The nanobody covers a patch of the target where the end of an acidic helix runs into a loop, flanked by a strand and a short hairpin turn, with the chain's C-terminal end close by. The target is a BrnT family toxin from Actinomycetes, and the sequence shown may be one domain of it. BrnT proteins are the toxin halves of bacterial toxin-antitoxin pairs. Every structure and binding effect described here is computed, not measured, and may be mistaken.

Target sequence: MGSPADAEFLEIDERNELHITKHGITAAELEQVFENYPVWAPNRRGRTATYLMVGRTFGGRPVIAAVFYDEMRRVVRPISVRECTQAEINKWL

Starting nanobody sequence: QVQLQESGGGLVQPGGSLRLSCIASGRTSSISVIGWFRQVPGKERTFVSGIGWRRGLTYYVNSVKGRFTISRDRAKNTVYLQMNSLKPEDTAVYYCAANLGTRGYDYWGQGTQVTVSS

Here is the predicted structure of the unmutated complex.
Amino acid sequence: MGSPADAEFLEIDERNELHITKHGITAAELEQVFENYPVWAPNRRGRTATYLMVGRTFGGRPVIAAVFYDEMRRVVRPISVRECTQAEINKWL
Amino acid sequence: QVQLQESGGGLVQPGGSLRLSCIASGRTSSISVIGWFRQVPGKERTFVSGIGWRRGLTYYVNSVKGRFTISRDRAKNTVYLQMNSLKPEDTAVYYCAANLGTRGYDYWGQGTQVTVSS
Repeated sequence: MGSPADAEFLEIDERNELHITKHGITAAELEQVFENYPVWAPNRRGRTATYLMVGRTFGGRPVIAAVFYDEMRRVVRPISVRECTQAEINKWL
Repeated sequence: QVQLQESGGGLVQPGGSLRLSCIASGRTSSISVIGWFRQVPGKERTFVSGIGWRRGLTYYVNSVKGRFTISRDRAKNTVYLQMNSLKPEDTAVYYCAANLGTRGYDYWGQGTQVTVSS
């Protein structure tokens, strides 16, 4: 099984954008996190091919996202996105 | 290690333009983002703009959007900040910095002074 670190694209479209941005993280900010070498971890609470993407925007804002990885298309699709808590910063960043 | 060297600062009148350069050397393949920061004496450095190393994604803080353009010359390992329509409040020491991932900006240049005054 391939790693989401090999993903080429972050997929945000009309089907998922409203849901994933409801906590104040914009699509543009999430693209920055994807670009900025984030940490990837399996999401034990999610289905197979579900991961955590944890990283920072270019300005330093810490973000954690649950994502689905489509290995065949090399696409990461966000499910939920929010700012990290301090505990998550300490653990991952 | 990564070394960064800024250049292109100077004295310019309001409404003028300057182009800053940031040359990266050393282990540049590790770089994720190059960011420009600025610092006024007695205050913390503040983020201005950044460019991703992998795909070239750019970002600007609102106060410089539309006036500043960040770009990269891949052949020269150089990042530029084109600063147009300069205002006195843009006066600062400008630093480029390299972000290697989740830990933020670990490597910094020595800074270049930009002064906007009539």

Residues are numbered sequentially along each chain, so the nanobody numbers follow no antibody scheme.

In the starting model, the nanobody's CDR2 lies against the target's helix end. Arg54 and Arg55 form salt bridges with acidic residues there, Arg54 with the target's Glu35 and Arg55 with both Glu31 and Glu35. Leu57 packs among the target's Glu31, Gln32, Glu35 and Phe58, and Tyr59 rests on Gln32. From CDR1, Ser32 hydrogen-bonds to the target's Asn36, and Val33 sits between Asn36 and Phe58. Framework residue Phe47 covers the target's Phe58 and Gly59. CDR3 reaches the other side of the patch: Thr102 packs on the target's Pro38, Val39 and Leu93, while the Tyr105 side chain hydrogen-bonds to the backbone of Phe58. This nanobody is the first working design, and each variant is compared with the working design of the moment.

### Leucine at 52 and 54

This variant puts leucine in place of both Gly52 and Arg54 in CDR2. Gly52 makes only light contact with the target's Glu35 and Phe58. Arg54 does much more: besides its salt bridge and packing on Glu35, its side chain hydrogen-bonds to the backbone of the target's Phe34, and its own backbone bonds to Glu35.

The pair scores far below the working design, which stays unchanged. The model gives no dependable placement for the variant, so there are no new contacts to read. Replacing a positive charge beside acidic Glu35 with a neutral side chain probably costs something, but the two substitutions can't be separated here.

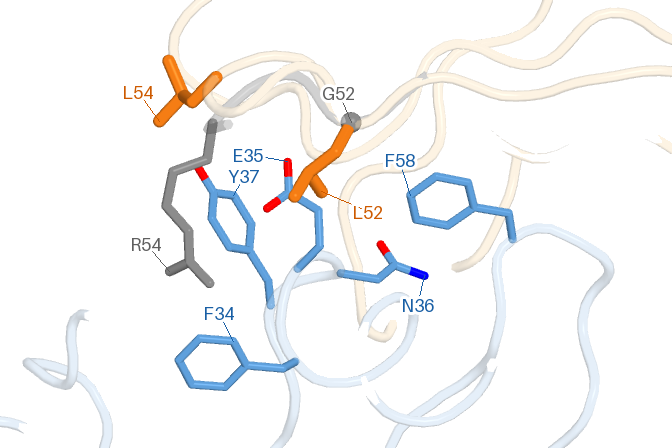
Leucine in place of Gly52 and Arg54, laid onto the earlier design's pose, with old side chains gray, new ones orange and the target's Phe34, Glu35, Asn36, Tyr37 and Phe58 blue. Only one of the repeated predictions is pictured each time, with dashes for its possible hydrogen bonds; only those that persist from model to model count as bonds in the text.

### Leucine at 33

Here leucine takes the place of Val33 in CDR1, which packs on the target's Asn36 and Phe58.

The substitution is predicted to be neutral, and the working design keeps its valine. Leu33 touches the same two target residues. Elsewhere, the Arg54 side chain gains a hydrogen bond to the backbone of the target's Ala7, and the backbone of Leu57 gains one to Glu35. Valine and leucine are both nonpolar and close in size, which likely explains why so little changes.

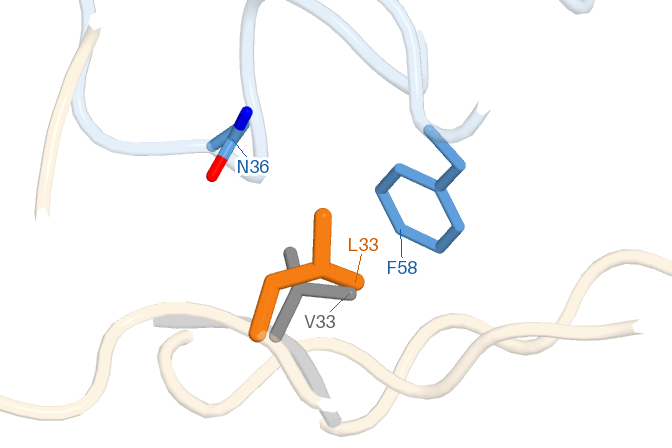
Leucine in place of Val33, beside the target's Asn36 and Phe58.

### Phenylalanine at 59

Phenylalanine in place of Tyr59 removes one hydroxyl group from CDR2. The tyrosine packs on the target's Gln32.

The variant scores level with the working design, and Tyr59 stays. Phe59 still packs on Gln32 and also reaches the target's Phe58. The hydroxyl had no listed contact with the target, so the aromatic ring is probably the part that counts at this position.

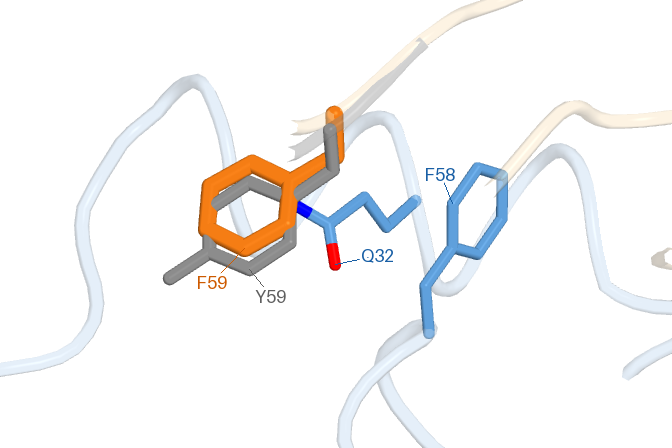
Phenylalanine in place of Tyr59, beside the target's Gln32 and Phe58.

### Arginine at 52

Arginine now replaces Gly52 on its own. As before, the glycine only grazes the target's Glu35 and Phe58.

Despite the acidic residue nearby, this substitution is predicted to be strongly deleterious, and Gly52 remains. The model can't settle on a reliable arrangement for the variant. A likely reason is size: a long side chain has to fit where glycine has none.

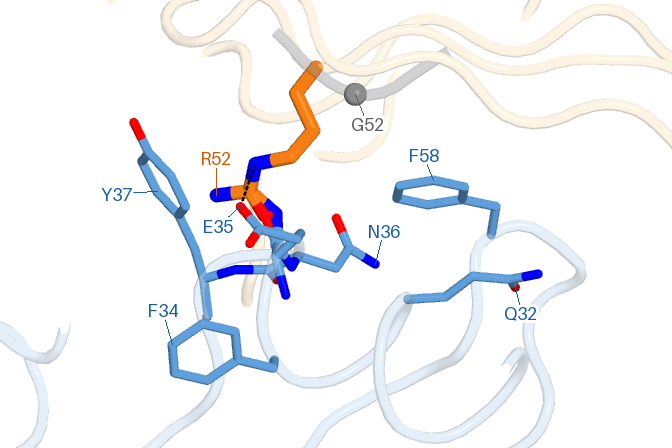
Arginine in place of Gly52, near the target's Gln32, Phe34, Glu35, Asn36, Tyr37 and Phe58.

### Serine at 101 and proline at 102

Two neighbors in CDR3 change together: serine in place of Gly101 and proline in place of Thr102. Gly101 lightly touches the target's Asn36 and Tyr37. Thr102 packs on the target's Pro38, Val39 and Leu93, and its backbone hydrogen-bonds to Arg56.

The pair scores above the working design and becomes the new one. Pro102 keeps the backbone bond to Arg56 but packs only on Val39, and Ser101 has no steady contact with the target. Tyr105 now packs on the target's Phe58 as well. On balance the contacts don't explain the gain, nor do they show which substitution brings it.

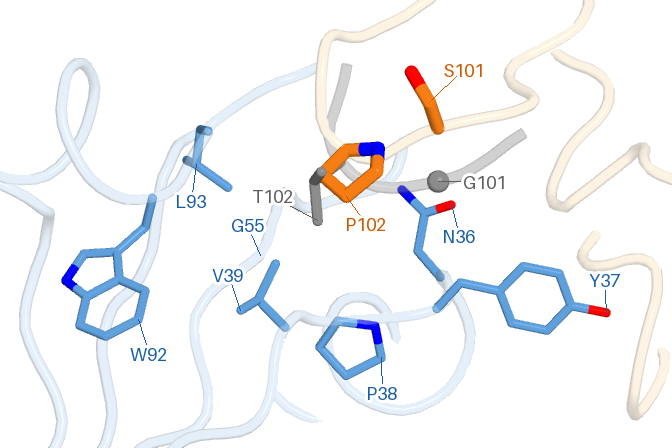
Serine in place of Gly101 and proline in place of Thr102, near the target's Asn36, Tyr37, Pro38, Val39, Gly55, Trp92 and Leu93.

### Glycine at 101 and tyrosine at 103

Glycine returns in place of Ser101, and tyrosine replaces Arg103. In the working design Ser101 makes no steady contact, while Arg103 lightly touches the target's Arg56 and Leu93.

Together these are predicted to be beneficial, and both are carried forward. Tyr103 packs on Leu93, and Gly101 again brushes Asn36 and Tyr37. Next to them, Pro102 shifts from the target's Val39 to Tyr37, Pro38 and Gly55. An aromatic ring probably suits nonpolar Leu93 better than a charged arginine does, although the glycine may share the credit.

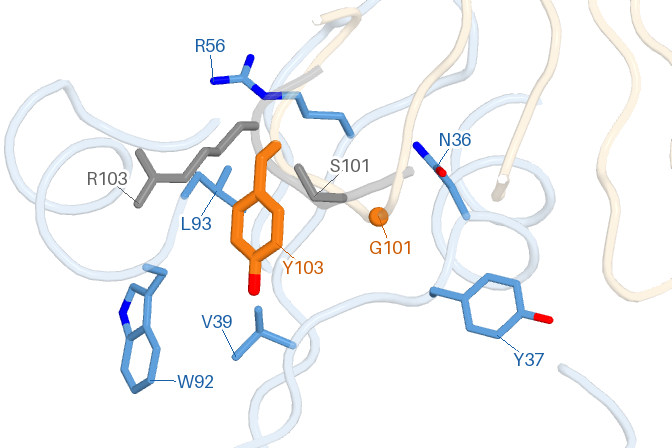
Glycine in place of Ser101 and tyrosine in place of Arg103, near the target's Asn36, Tyr37, Val39, Arg56, Trp92 and Leu93.

### Phenylalanine at 57

Phenylalanine stands in for Leu57, the CDR2 residue that packs on the target's Glu31, Gln32, Glu35 and Phe58.

This variant scores below the working design, so the leucine stays. Yet Phe57 packs on the same four target residues, and Ser32 even gains packing on Asn36. The contacts give no reason for the drop. The bulkier ring may fit less comfortably, but that is only a guess.

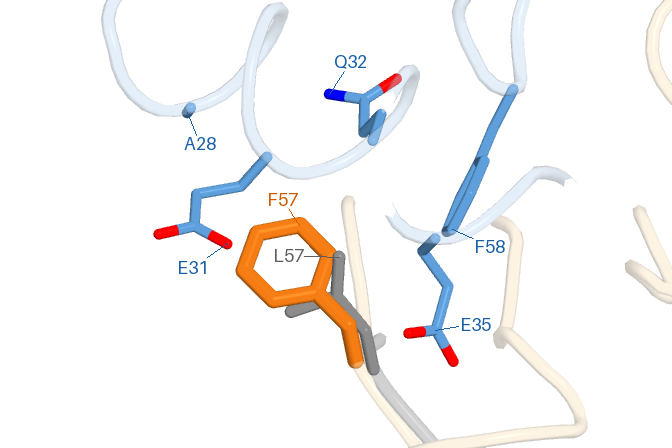
Phenylalanine in place of Leu57, near the target's Ala28, Glu31, Gln32, Glu35 and Phe58.

### Methionine at 99

At the start of CDR3, methionine replaces Asn99, whose only contact is a light one with the target's Asn36.

The substitution is expected to help, and Met99 joins the working design. It touches Asn36, Arg56, Thr57, Phe58 and Gly60, all lightly. Arg54 also packs on Glu35 in this model, while Pro102 no longer packs on Pro38. The longer, less polar side chain probably gains by spreading over more of the target's surface.

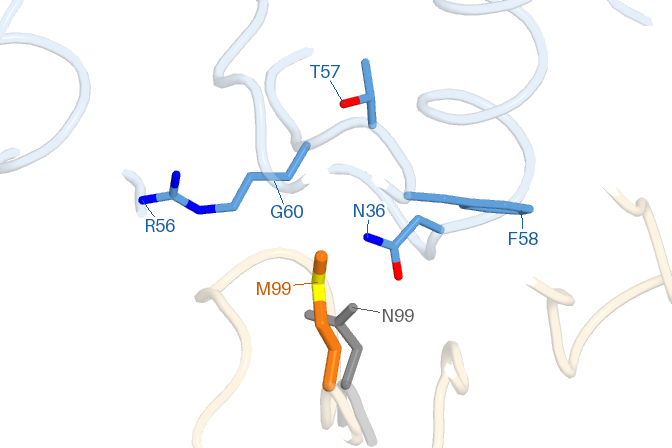
Methionine in place of Asn99, near the target's Asn36, Arg56, Thr57, Phe58 and Gly60.

### Glutamine at 55 and arginine at 102

This variant has glutamine in place of Arg55 and arginine in place of Pro102. Arg55 packs on the target's Phe34 and Glu35, with a backbone hydrogen bond to Glu35. Pro102 packs on Tyr37, Gly55 and Leu93, and its backbone bonds to Arg56.

The combination is predicted to be deleterious, and neither substitution is kept. Gln55 retains only its backbone bond. Arg102 makes real contacts, packing on Val39 and Leu93, keeping the backbone bond to Arg56 and adding a side-chain bond to the backbone of the target's Trp92. Arg54 also gains a side-chain bond to the backbone of Glu35. The missing positive charge at 55, beside acidic residues, may outweigh these gains, but the pair doesn't isolate it.

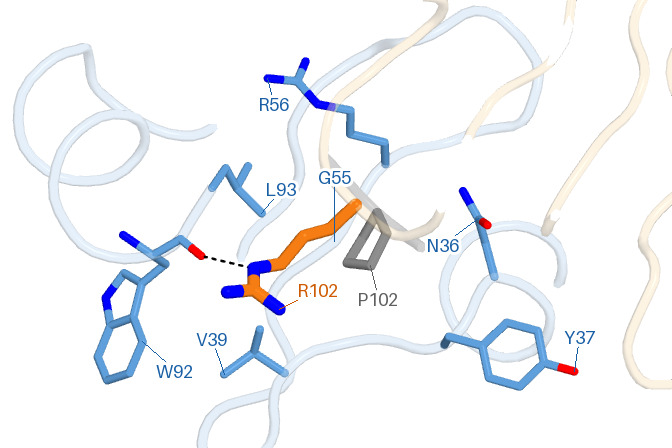
Arginine in place of Pro102, near the target's Asn36, Tyr37, Val39, Gly55, Arg56, Trp92 and Leu93.

### Leucine at 53 and arginine at 99

Leucine replaces Trp53 in CDR2, and arginine replaces Met99 in CDR3. Trp53 lightly touches the target's Glu35 and Tyr37, and Met99 has its broad, light contact around Arg56 and Phe58.

The result falls far below the working design, which is unchanged. Leu53 keeps only a slight touch on Glu35. Arg99 packs on the target's Arg56 and bonds through its side chain to the backbone of Phe58. Leu57 loses its backbone bond to Glu35, and Tyr105 loses its packing on Phe58. Two positive charges close together at 99 and the target's Arg56 are a likely part of the trouble, though the loss of Trp53 could matter too.

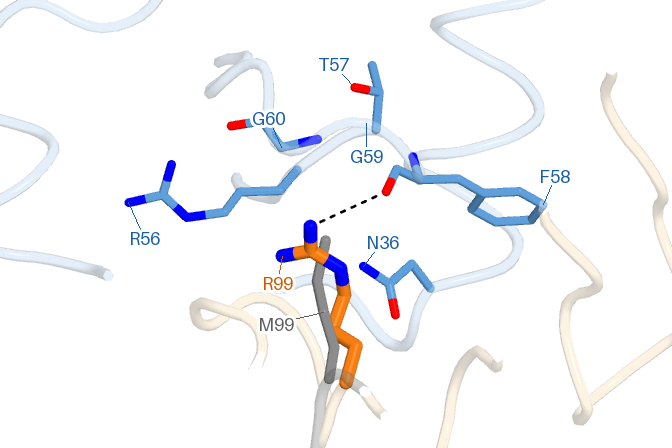
Arginine in place of Met99, near the target's Asn36, Arg56, Thr57, Phe58, Gly59 and Gly60.

### Phenylalanine at 103

Phenylalanine replaces Tyr103, which packs on the target's Leu93.

No real change is predicted, and Tyr103 stays. Phe103 packs on Leu93 just as the tyrosine does. As both side chains are aromatic, the ring seems to be enough here, with or without its hydroxyl.

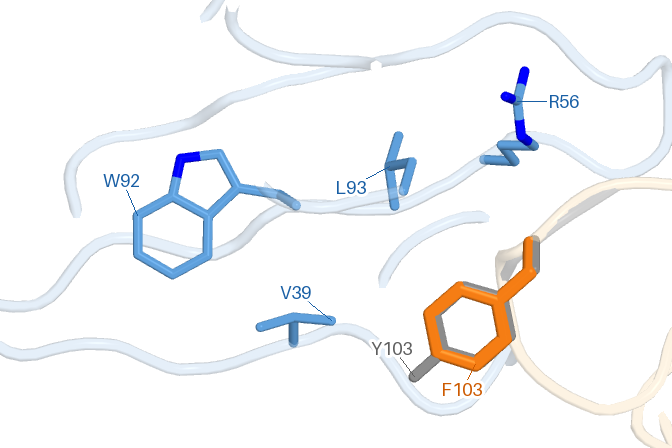
Phenylalanine in place of Tyr103, near the target's Val39, Arg56, Trp92 and Leu93.

### Asparagine at 56 and histidine at 57

Two adjacent CDR2 residues change: asparagine in place of Gly56 and histidine in place of Leu57. The backbones of both originals hydrogen-bond to the target's Glu35, and Leu57 also packs on Glu31, Gln32, Glu35 and Phe58.

The variant is expected to hurt binding, and the working design stands. His57 hydrogen-bonds to Glu35 and packs on it, but no longer packs on the other three residues. Asn56 only skims Glu35. Arg54 loses its backbone bond to Glu35, and Tyr59 its packing on Phe58, while Met99 gains packing there. A polar ring at 57 probably replaces leucine's nonpolar packing poorly, but Asn56 may contribute to the drop.

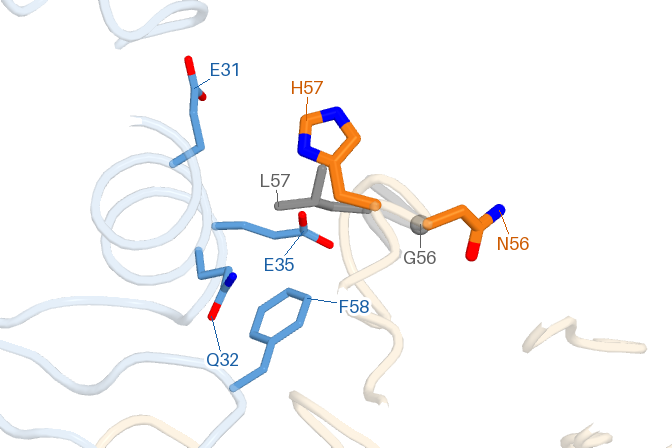
Asparagine in place of Gly56 and histidine in place of Leu57, near the target's Glu31, Gln32, Glu35 and Phe58.

### Arginine at 52 and methionine at 105

Arginine in place of Gly52 comes together with methionine in place of Tyr105. Gly52 lightly touches the target's Glu35 and Phe58. Tyr105 packs on Phe58, and its side chain hydrogen-bonds to that residue's backbone.

This variant scores far below the working design, and both original residues stay. Again the model yields no trustworthy placement, so new contacts can't be described. Arginine at 52 had the same large effect alone, which leaves the contribution of Met105 unknown.

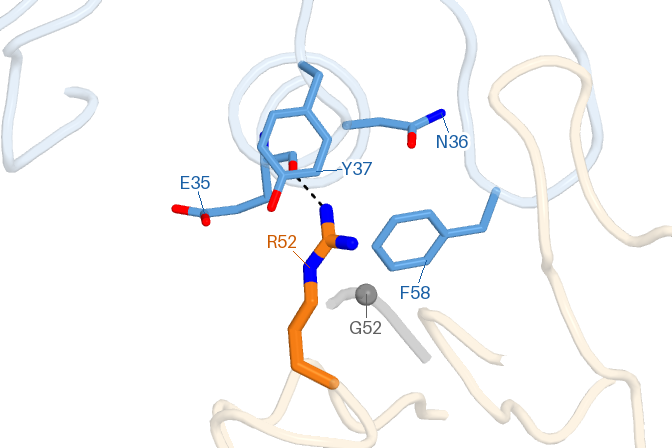
Arginine in place of Gly52, near the target's Glu35, Asn36, Tyr37 and Phe58.

### Glutamate at 57

Glutamate replaces Leu57, whose packing on the target's Glu31, Gln32, Glu35 and Phe58 is joined by a backbone bond to Glu35.

Predicted to be deleterious, the substitution isn't adopted. Glu57 still packs on Glu35 and Phe58, but its contacts with Glu31 and Gln32 are gone, as is the backbone bond. Tyr59 also loses Phe58, although Met99 gains packing on it. The likely reason is charge: a negative side chain sits close to the target's negative Glu35.

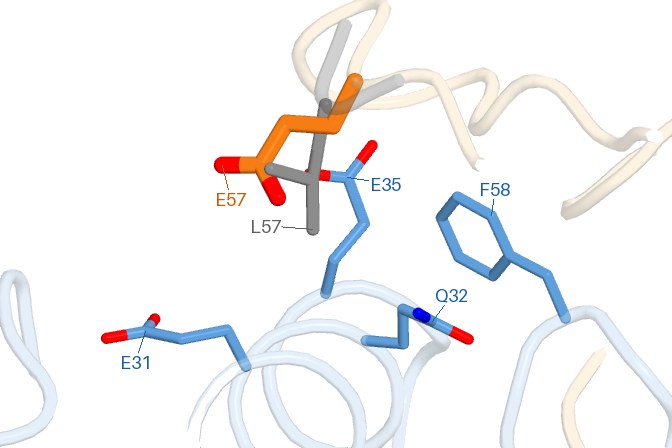
Glutamate in place of Leu57, near the target's Glu31, Gln32, Glu35 and Phe58.

### Asparagine at 101 and threonine at 102

Asparagine replaces Gly101, and threonine returns in place of Pro102. Gly101 lightly touches the target's Asn36. Pro102 packs on Tyr37, Gly55 and Leu93 and has its backbone bond to Arg56.

The pair scores below the working design, so glycine and proline remain. Asn101 has the same light touch on Asn36. Thr102 keeps the backbone bond and its packing on Leu93, but not on Tyr37 or Gly55. That reduced packing may account for the drop, though Asn101 can't be ruled out.

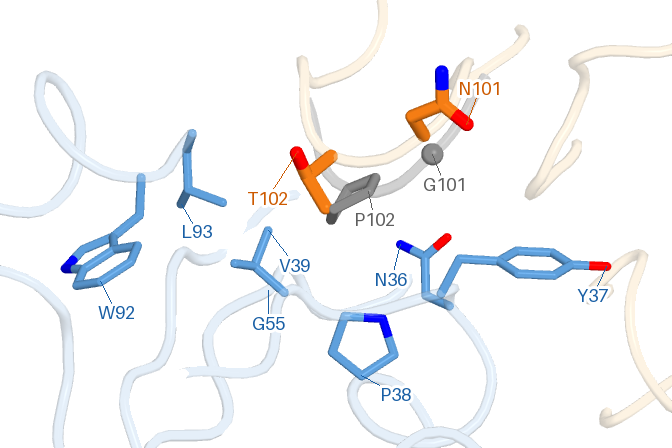
Asparagine in place of Gly101 and threonine in place of Pro102, near the target's Asn36, Tyr37, Pro38, Val39, Gly55, Trp92 and Leu93.

### Isoleucine at 57 and glycine at 102

Isoleucine replaces Leu57, and glycine replaces Pro102. The leucine has its packing across the helix end and Phe58 plus the backbone bond to Glu35; the proline has its packing on Tyr37, Gly55 and Leu93 plus the backbone bond to Arg56.

A large loss is predicted, and the working design is kept. Ile57 packs only on Glu35 and Phe58, without the backbone bond. Gly102 merely brushes Asn36 and Arg56. Glycine has no side chain to pack with, which probably contributes, but both positions lose contacts and the blame can't be divided.

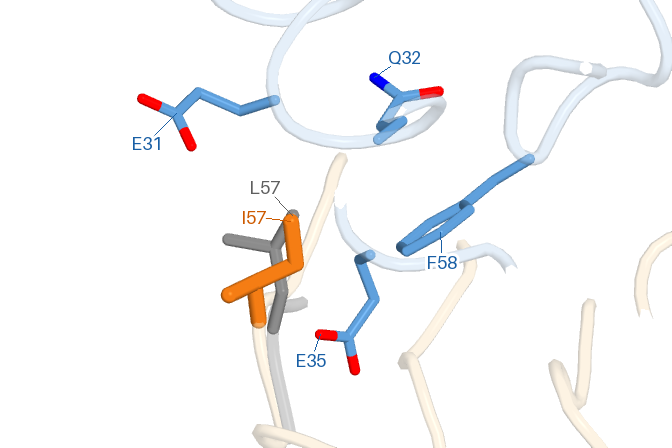
Isoleucine in place of Leu57, near the target's Glu31, Gln32, Glu35 and Phe58.

### Phenylalanine at 50 and 103

Phenylalanine replaces both Gly50 in CDR2 and Tyr103 in CDR3. Gly50 lightly touches the target's Phe58, and Tyr103 packs on Leu93.

The variant scores far below the working design and isn't carried forward. Phe103 still packs on Leu93, and that substitution alone was neutral, so Phe50 is the likelier cause. It packs on Phe58 and Gly59, but Val33 loses Asn36, Phe47 loses Phe58, and Leu57 loses its backbone bond to Glu35. The large ring probably crowds out neighbors that already cover this surface.

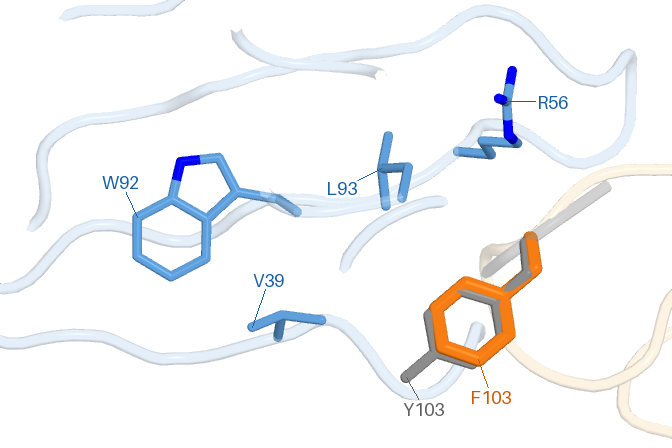
Phenylalanine in place of Tyr103, near the target's Val39, Arg56, Trp92 and Leu93.

### The final design

The best design overall is the working design that gained Met99. It differs from the starting nanobody by methionine in place of Asn99, proline in place of Thr102 and tyrosine in place of Arg103, and is predicted to be far better than the start.

Final nanobody sequence: QVQLQESGGGLVQPGGSLRLSCIASGRTSSISVIGWFRQVPGKERTFVSGIGWRRGLTYYVNSVKGRFTISRDRAKNTVYLQMNSLKPEDTAVYYCAAMLGPYGYDYWGQGTQVTVSS

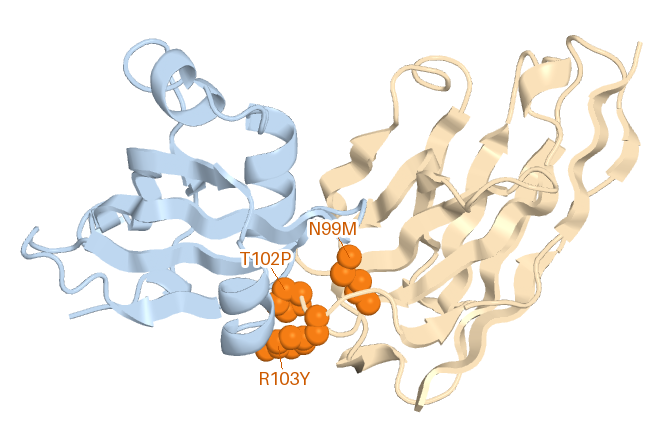
The whole final complex, with the target pale blue, the nanobody pale orange and the side chains that differ from the start shown as orange spheres.

### What this target wants from a binder

The predictions favor a CDR2 that meets the acidic helix end with positive charge and one well-fitted nonpolar residue. Arg54 and Arg55 lie beside the target's Glu35, and variants that lose either charge do worse, though always alongside a second substitution. Position 57 favors leucine: phenylalanine and glutamate each score lower alone, and histidine and isoleucine appear only in losing pairs. Negative charge is best avoided here.

Small residues matter as well. Arginine at Gly52 is strongly unfavorable by itself, and phenylalanine at Gly50 probably is too. Position 33 accepts valine or leucine, and position 59 accepts tyrosine or phenylalanine.

In CDR3, the predictions favor a nonpolar methionine at 99 and an aromatic residue at 103 against the target's Leu93. Arginine looks like a poor choice at 99, near the target's Arg56, although it was tried only together with the loss of Trp53. Proline at 102 appears in every improved design, while threonine, arginine and glycine there all accompany losses; since 102 never changes alone, its own share remains uncertain. Tyr105 bonds and packs at the target's Phe58, but its value is not tested separately.

The broader lesson is that added contacts don't guarantee a better prediction. New side chains seem to help where they extend over open surface, and to hurt where they crowd a glycine or bring like charges together.